Researcher: The starting design is an antibody Fv against the transposase for IS3510f, from bacteria.

Target sequence: MSPEHSIDIFLGLDVGKSEHHACALDRDGNKVFDKPLPQLESELAGVFHQLQELGTVLVIVDQPNTIGALPIAVARDCGCEVGYLPGLAMRKAADLYPGRAKTDKRDAFIIADTEASRV

Starting design: VH: EVQLVESGGGLVQPGGSLRLSCAASGFTSNTNAMHWVRQAPGKGLEWVAYIYPRTGYASYADSVKGRFTISADTSKNTAYLQMNSLRAEDTAVYYCARRGERIRRGGYYYYPGGLAYWGQGTLVTVSS VL: DIQMTQSPSSLSASVGDRVTITCRASQSNVYKVAWYQQKPGKAPKLLIYSDSNLQSGVPSRFSGSRSGTDFTLTISSLQPEDFATYYCQQASFGTYTFGQGTKVEIK

This is the structural model for those sequences.
Amino acid sequence: MSPEHSIDIFLGLDVGKSEHHACALDRDGNKVFDKPLPQLESELAGVFHQLQELGTVLVIVDQPNTIGALPIAVARDCGCEVGYLPGLAMRKAADLYPGRAKTDKRDAFIIADTEASRV
Amino acid sequence: EVQLVESGGGLVQPGGSLRLSCAASGFTSNTNAMHWVRQAPGKGLEWVAYIYPRTGYASYADSVKGRFTISADTSKNTAYLQMNSLRAEDTAVYYCARRGERIRRGGYYYYPGGLAYWGQGTLVTVSS
Amino acid sequence: DIQMTQSPSSLSASVGDRVTITCRASQSNVYKVAWYQQKPGKAPKLLIYSDSNLQSGVPSRFSGSRSGTDFTLTISSLQPEDFATYYCQQASFGTYTFGQGTKVEIK
């Protein structure tokens, strides 16, 4: 597989009302970012751009039908790729990880880790 | 075809100001940052700043924060470095640089890492 | 912040030699290192990006690799045009940092 095809940074985003939980991984599974992001265009763009300096960024959300999601619009405007992890795939992926409690932080990590593990 | 051309260098006294320009041509996309990298005589490379022209987002090296301001005019495909409160240690050749163009393969765009394009540099000399 | 410690600072080698230059990152969250060649009076030229990807137009004798926080540029068979100064560069979250440089001289 040629490296020029590769996504370099996988940003899993658990969309929330006032802020989002975000986890960014590289292809080797190293955490690059693991912090809340406010629902604010300039803050989102800043983080996306900082990640874009590390390589090609795929922003992954678990709810593809979230119409008012500001981060999807900002990611596209910044030139990031956007992907969706359907709810069924999310439930199956969550079953593979230790821990029973669902949290926004855990869900963001699962989103990013699931996509980073694909070929 | 693809070119980056710096201008605006010259001799300036300590405490003075200069504005550098970097004109870009031949690029197909403006989603990548424009960078400034400097090199003092006989020394290594030092990253200075970058700006994403589309959003205006900028980042600076600690050595220049508060003194330098990077900006862009997308209508002219030009980035600027406003340098204020100049010091002798700011003496350097200033290069503008940019990452490689994004590549479309299948359903994705991806961006090569590294600064693939460089100008020829403009010399800034700060001395009394 | 993140330091990139490049070694050696200089080396002497003969045409045909295998040359290895190393950068060590001060933190474990550094990856996707780039390597540049610079000749006197010229702008740097990108050789390797994202640790191991060869830039278009760069000879295949150049290669890059990573092991933990150590990043390596290798020239498998040194040619006369390879005498230059080499820099590694990382893009951490928010900033860029270059190594101090390695001058490769003819023996």
């Amino acid at each position: 597989m040629s490296p020029e095809h590769s996504i370099d940074i996988f940003l899993g985003l658990d969309v929330g009302k006032s802020e989002h939980h975000a986890c960014a991984l590289d292809r080797d599974g190293n955490k690059v970012f693991d912090k809340p992001l406010p629902q604010l265009e300039s803050e989102l763009a800043g983080v996306f751009h900082q990640l874009q300096e590390l390589g090609t960024v795929l922003v992954i959300v678990d709810q593809p039908n979230t119409i008012g999601a500001l981060p999807i619009a900002v990611a596209r405007d910044c030139g990031c790729e956007v992907g969706y992890l359907p709810g069924l795939a999310m439930r199956k992926a969550a079953d593979l990880y230790p821990g029973r409690a669902k949290t926004d932080k855990r869900d963001a990590f699962i989103i990013a880790d699931t996509e980073a593990s694909r070929v | 075809e693809v070119q980056l051309v710096e201008s605006g260098g010259g001799l300036v006294q300590p405490g003075g100001s200069l504005r550098l320009s970097c004109a870009a041509s031949g690029f197909t996309s403006n989603t990548n940052a424009m960078h400034w990298v400097r090199q003092a005589p006989g020394k290594g490379l030092e990253w200075v700043a970058y700006i994403y022209p589309r959003t205006g987002y900028a980042s600076y090296a600690d050595s220049v924060k508060g003194r330098f301001t990077i900006s862009a005019d997308t209508s002219k495909n030009t980035a600027y470095l406003q340098m204020n409160s100049l010091r002798a240690e700011d003496t350097a050749v200033y290069y503008c640089a940019r990452r490689g163009e994004r590549i479309r393969r299948g359903g994705y765009y991806y961006y090569p890492g590294g600064l693939a394009y460089w100008g020829q540099g403009t010399l800034v000399t700060v001395s009394s | 912040d993140i330091q990139m410690t490049q070694s050696p600072s200089s080396l002497s080698a003969s045409v045909g030699d295998r040359v290895t230059i190393t950068c060590r990152a001060s933190q474990s969250n550094v990856y996707k290192v780039a390597w540049y060649q610079q000749k006197p009076g010229k702008a740097p030229k990108l050789l390797i990006y994202s640790d191991s990807n060869l830039q278009s137009g760069v000879p295949s004798r150049f290669s890059g690799s990573r092991s933990g926080t150590d990043f390596t540029l290798t020239i498998s068979s040194l040619q006369p045009e390879d005498f230059a100064t080499y820099y590694c560069q990382q893009a951490s979250f928010g900033t860029y940092t270059f190594g101090q440089g390695t001058k490769v001289e003819i023996k």

How does it sit?

Modeller: Every structure and outcome here comes from comparing predicted complexes, and none is measured. Numbering is sequential along each chain. Heavy Tyr50, Tyr52 and Arg99 and light Tyr96 surround target Glu53. CDR-H2 lies along the same helix, CDR-H3 reaches target His5, Thr56 and Glu81, and the light chain covers a largely hydrophobic patch around target Val32 and Leu54.

Researcher: What does heavy Tyr57Lys/Arg105Asn do in the first round?

Modeller: Tyr57, in CDR-H2, lies against target Gly46, His49 and Gln50, hydrogen bonding to Gln50. Arg105, in CDR-H3, bonds to target His5. The variant is predicted to bind far more weakly, with no reliable placement. Losing the ring against the helix may matter, but either mutation could be responsible.

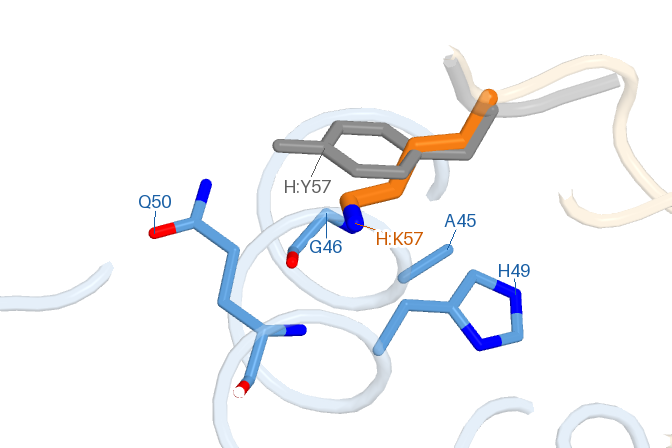
Heavy Tyr57Lys is overlaid on the earlier pose by target Ala45, Gly46, His49 and Gln50, with the old side chain gray, the new orange and the target blue. Dashes in these pictures mark polar contacts in a single prediction; the text goes by what most predictions agree on, which may be fewer bonds.

Researcher: And light Tyr31Phe?

Modeller: This CDR-L1 tyrosine rests on target Asp26, Val32 and Leu54. Predicted binding is stronger, making this the current lead. Phenylalanine keeps those contacts, so the patch probably favors a ring without a hydroxyl that is costly to bury.

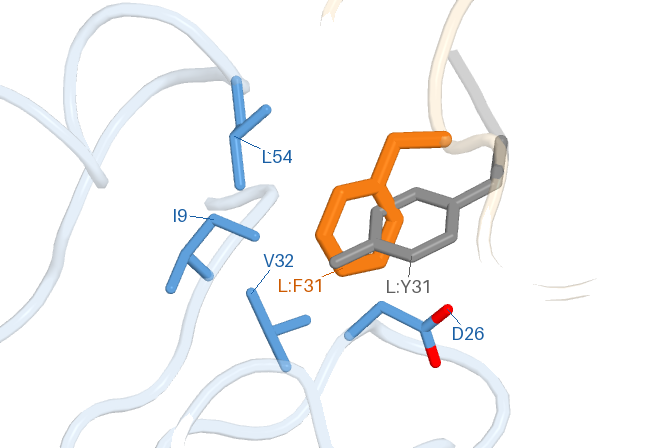
Light Tyr31Phe is shown with target Ile9, Asp26, Val32 and Leu54.

Researcher: What about its neighbors, with light Val30Ser/Lys32Arg?

Modeller: Val30 has no consistent contact, and Lys32 only grazes target Asp8 and Leu54. The pair scores below the current lead. Ser30 hydrogen bonds to target Asp26 and Arg32 to the target Leu54 backbone, but the binder shifts and heavy Arg54 loses its bond to the target Asp77 backbone. The rearrangement may cost more than the new bonds return.

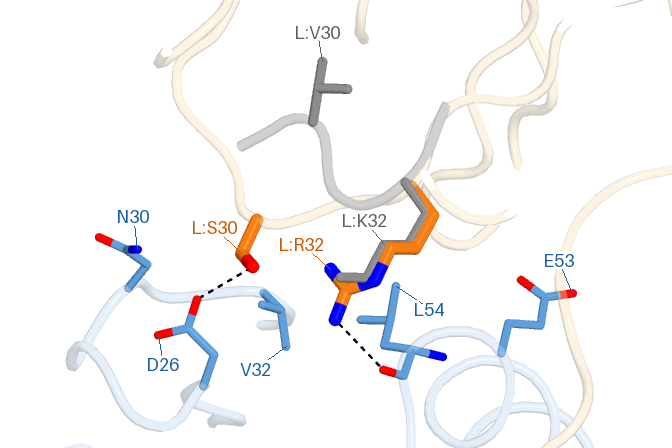
Light Val30Ser/Lys32Arg is shown in the new pose with target Asp26, Asn30, Val32, Glu53 and Leu54.

Researcher: And light Lys32Arg alone?

Modeller: Replacing that same loosely engaged lysine has a strongly negative predicted effect, and no dependable pose emerges. The charge is unchanged, so arginine's bulkier tip may fit poorly here.

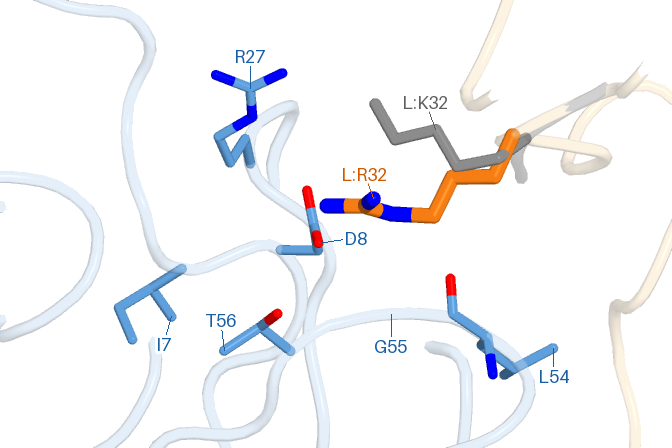
Light Lys32Arg is overlaid on the earlier pose near target Ile7, Asp8, Leu54 and Thr56.

Researcher: Next is light Phe31Thr/Phe93Pro.

Modeller: Phe31 covers target Asp26, Val32 and Leu54, while Phe93, in CDR-L3, meets target Phe33, Gln50 and Leu51. Predicted binding is much weaker, and the placement is uncertain. Removing both rings probably uncovers the hydrophobic patch, and proline may also distort the loop.

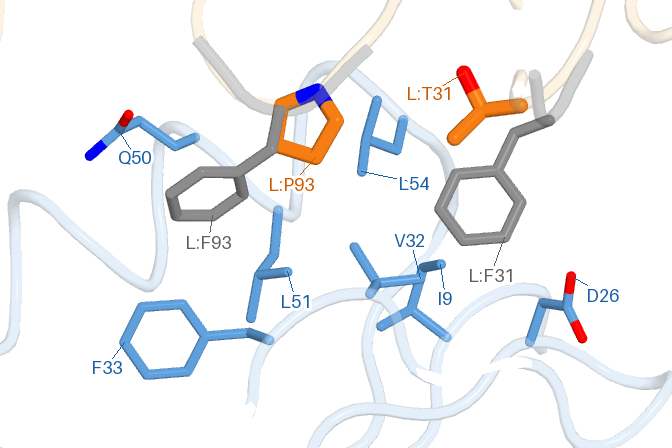
Light Phe31Thr/Phe93Pro is overlaid on the earlier pose by target Asp26, Val32, Phe33, Leu51 and Leu54.

Researcher: How does heavy Tyr108Val/Tyr110Asn fare?

Modeller: Both sit in CDR-H3, with Tyr108 against target Ser6, Ile7 and Glu81, and Tyr110 against Ser6. The variant scores level with the current lead, which stays. Val108 has no lasting contact, and the Asn110 backbone bonds to target Thr56. The pose moves, trading hydrogen bonds from heavy Tyr109 and Tyr111 for packing elsewhere, so gains and losses seem to cancel.

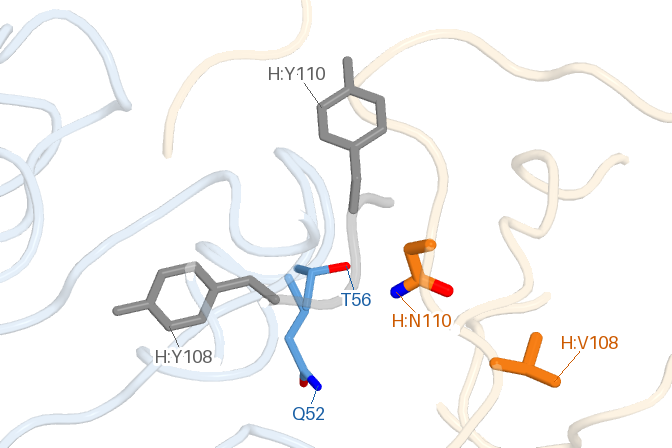
Heavy Tyr108Val/Tyr110Asn is shown in the new pose with target Gln52 and Thr56.

Researcher: And heavy Tyr110Arg with light Phe93Arg?

Modeller: Tyr110 touches target Ser6, and Phe93 touches target Phe33, Gln50 and Leu51. This scores far below the current lead, without a trustworthy pose. A charge in the hydrophobic patch is the likelier problem, though the mutations are not separated.

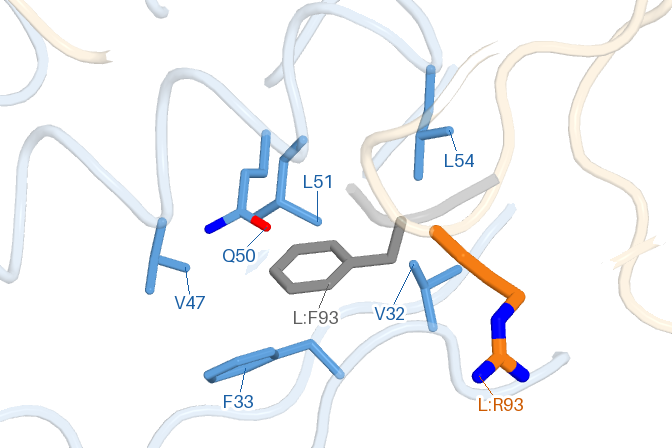
Light Phe93Arg is overlaid on the earlier pose among target Val32, Phe33, Val47, Gln50, Leu51 and Leu54.

Researcher: What happens with heavy His35Tyr and light Asn53Tyr?

Modeller: His35, in CDR-H1, hydrogen bonds to target Glu53, while Asn53, in CDR-L2, has no regular partner. Predicted binding is essentially unchanged, so neither is kept. Tyr35 retains the bond, and Tyr53 lies against target Pro3 and Glu4, bonding to the Ser2 and Glu4 backbone. The contacts do not explain why this brings no gain.

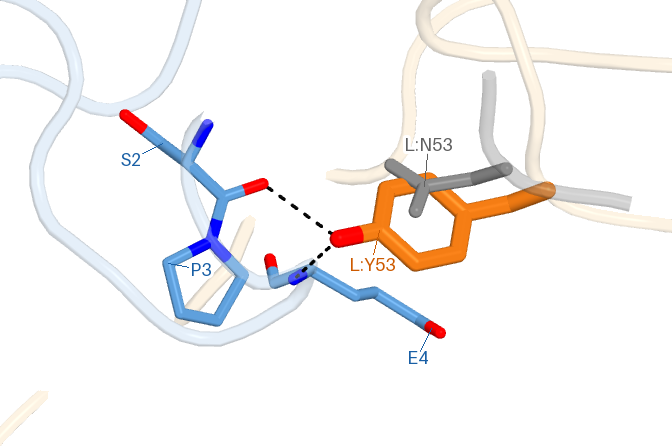
Light Asn53Tyr is shown with target Ser2, Pro3 and Glu4.

Researcher: Then comes heavy Tyr108Ile with light Phe93Leu.

Modeller: Tyr108 spans target Ser6, Ile7 and Glu81, and Phe93 sits on target Phe33, Gln50 and Leu51. The variant is predicted to bind more tightly and becomes the current lead. Ile108 keeps only Glu81. Leu93 gives up Phe33 but adds target Val32 and Leu54, while heavy Ile103 and Tyr110 gain contact with target His5. Leucine may fit the patch better, but the credit belongs to the pair.

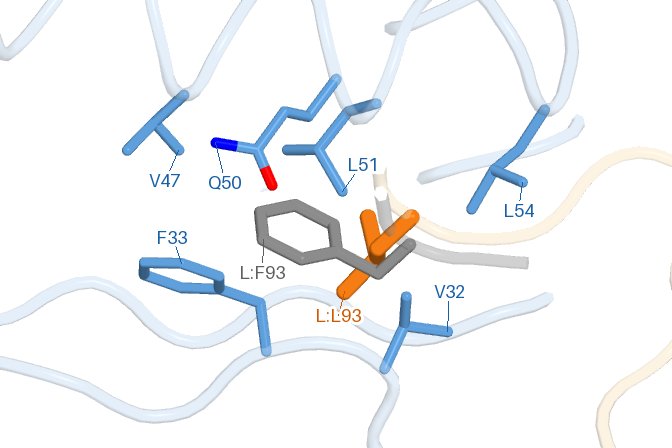
Light Phe93Leu is shown with target Val32, Phe33, Val47, Gln50, Leu51 and Leu54.

Researcher: What does light Val30Ser do by itself?

Modeller: Val30 still has no stable contact. The predicted effect is strongly negative. Ser30 bonds to target Asp26, but the binder shifts, and heavy His35, Tyr50 and Tyr52 lose contacts with target Glu53. That disruption probably outweighs the bonds gained.

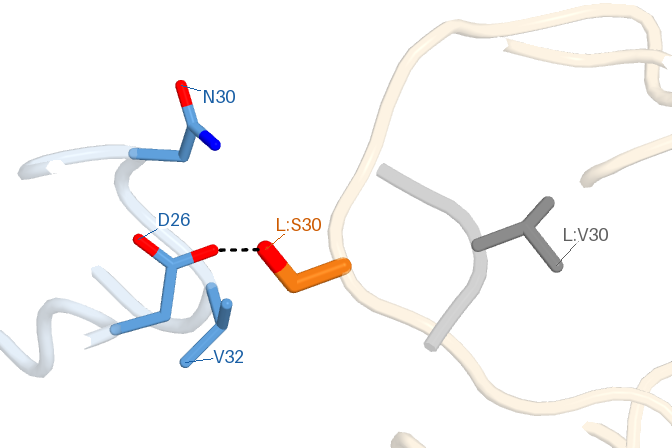
Light Val30Ser is shown in the new pose with target Asp26, Asn30 and Val32.

Researcher: And heavy Thr55Asn/Arg99Lys?

Modeller: Thr55, in CDR-H2, presses against target His49 and hydrogen bonds to it. Arg99, in CDR-H3, forms a salt bridge with target Glu53 and bonds to the target Gln52 backbone. Predicted binding is far weaker. All those bonds survive, though Asn55 loses the packing on His49 and light Leu93 swaps target Leu54 for Phe33. Such modest changes do not readily explain the drop.

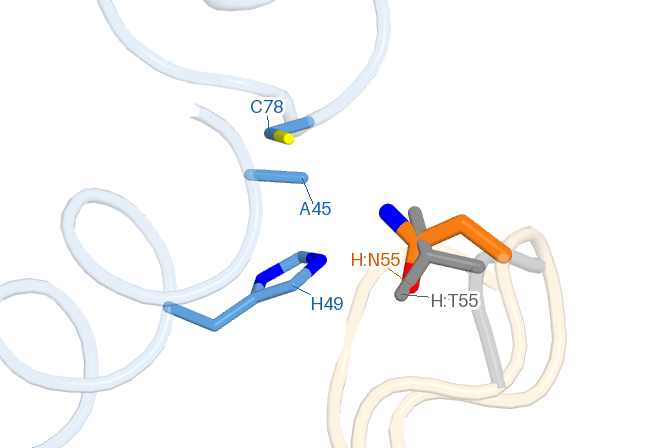
Heavy Thr55Asn is shown with target Ala45, His49 and Cys78.

Researcher: How about heavy Arg105Tyr/Tyr111Asn?

Modeller: Arg105 leans on target His5. Tyr111, also in CDR-H3, bonds to the target Gly79 backbone and, through its own backbone, to target Thr56. The pair scores above the current lead and replaces it. Tyr105 stays on His5, while Asn111 keeps the Thr56 bond and adds one to the target Gly55 backbone. Heavy Arg102 takes over Gly79, and light Asn53 bonds to target Glu4, though heavy Arg99 lets go of target Gln52. A smaller polar residue may let the loop settle better, but neither mutation is isolated.

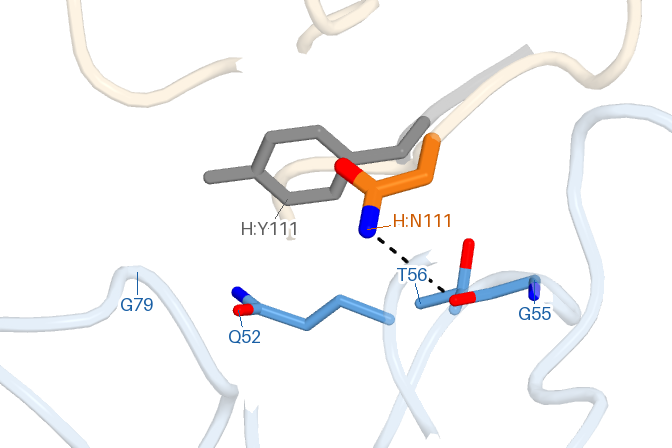
Heavy Tyr111Asn is shown with target Gln52, Gly55, Thr56 and Gly79.

Researcher: What does light Val30Ser do on this background?

Modeller: The valine again lacks a steady partner. This time the predicted effect is neutral, and the current lead stands. Ser30 bonds to target Asp26 and heavy Asn111 to the target Gln52 backbone, while light Phe31 loses target Ile9. The pose holds, suggesting that serine's earlier cost depends on the surrounding design.

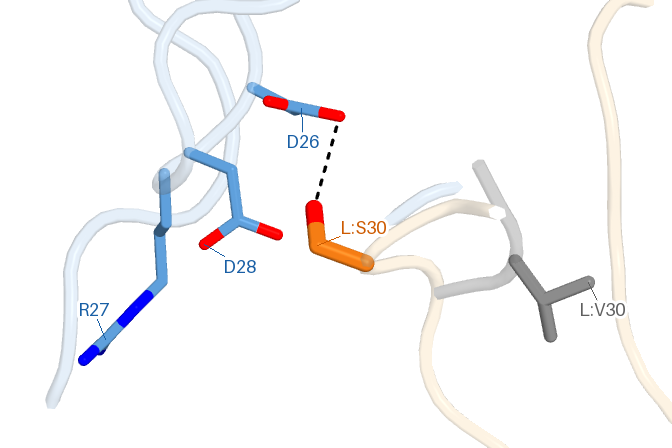
Light Val30Ser is shown with target Asp26, Arg27 and Asp28.

Researcher: And heavy Gly113Ile together with light Val30Ser?

Modeller: Neither Gly113, in CDR-H3, nor Val30 consistently touches the target. Predicted binding is about the same, so both are left out. Ile113 reaches target Leu54 and Gly55, and Ser30 again bonds to target Asp26, but light Asn53 loses its bond to target Glu4. The changes may offset each other.

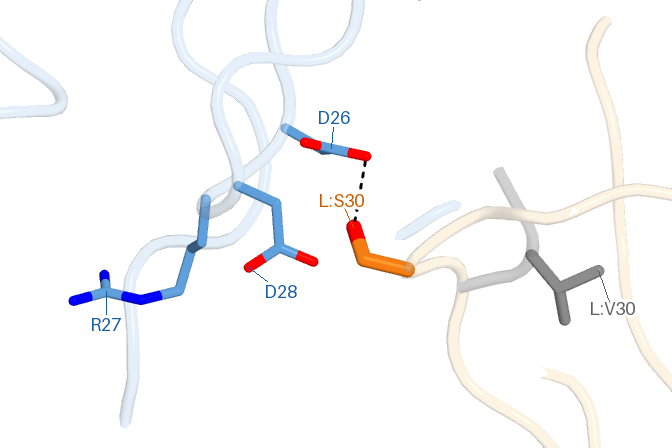
Light Val30Ser, from the paired variant, is shown with target Asp26, Arg27 and Asp28.

Researcher: Which design comes out best overall?

Modeller: The one carrying heavy Arg105Tyr/Tyr108Ile/Tyr111Asn and light Tyr31Phe/Phe93Leu. It is predicted to bind far more tightly than the start, with a confidently modelled interface.

Final design: VH: EVQLVESGGGLVQPGGSLRLSCAASGFTSNTNAMHWVRQAPGKGLEWVAYIYPRTGYASYADSVKGRFTISADTSKNTAYLQMNSLRAEDTAVYYCARRGERIRYGGIYYNPGGLAYWGQGTLVTVSS VL: DIQMTQSPSSLSASVGDRVTITCRASQSNVFKVAWYQQKPGKAPKLLIYSDSNLQSGVPSRFSGSRSGTDFTLTISSLQPEDFATYYCQQASLGTYTFGQGTKVEIK

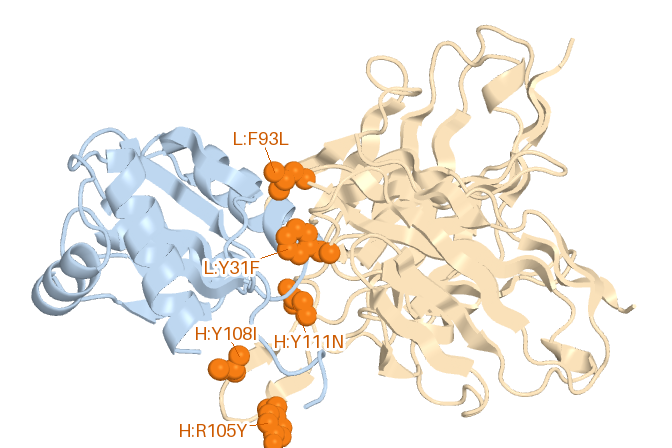
The final complex has the target in pale blue, the binder in pale orange and the changed side chains as orange spheres.

Researcher: So what does this target want from a binder?

Modeller: The predictions favor enclosing target Glu53 with hydrogen bond donors, rings and a positive charge, supplied by heavy His35, Tyr50, Tyr52 and Arg99 and light Tyr96. Heavy Thr55 and Tyr57 hold target His49 and Gln50, while heavy Arg54 and light Lys32 pair with target Asp77 and Asp8. The patch around target Val32, Leu51 and Leu54 suits nonpolar side chains, such as light Phe31 and Leu93. In CDR-H3, the favored combination puts a ring on target His5, an aliphatic residue by target Glu81 and a small polar one at target Gly55.

The predictions disfavor arginine at light 32 and, with less certainty because those mutations come in pairs, charge or proline at light 93 and changes to heavy 55, 57 or 99. Extra contacts at the rim bring no predicted gain by themselves, and are best avoided when they disturb the hold on target Glu53.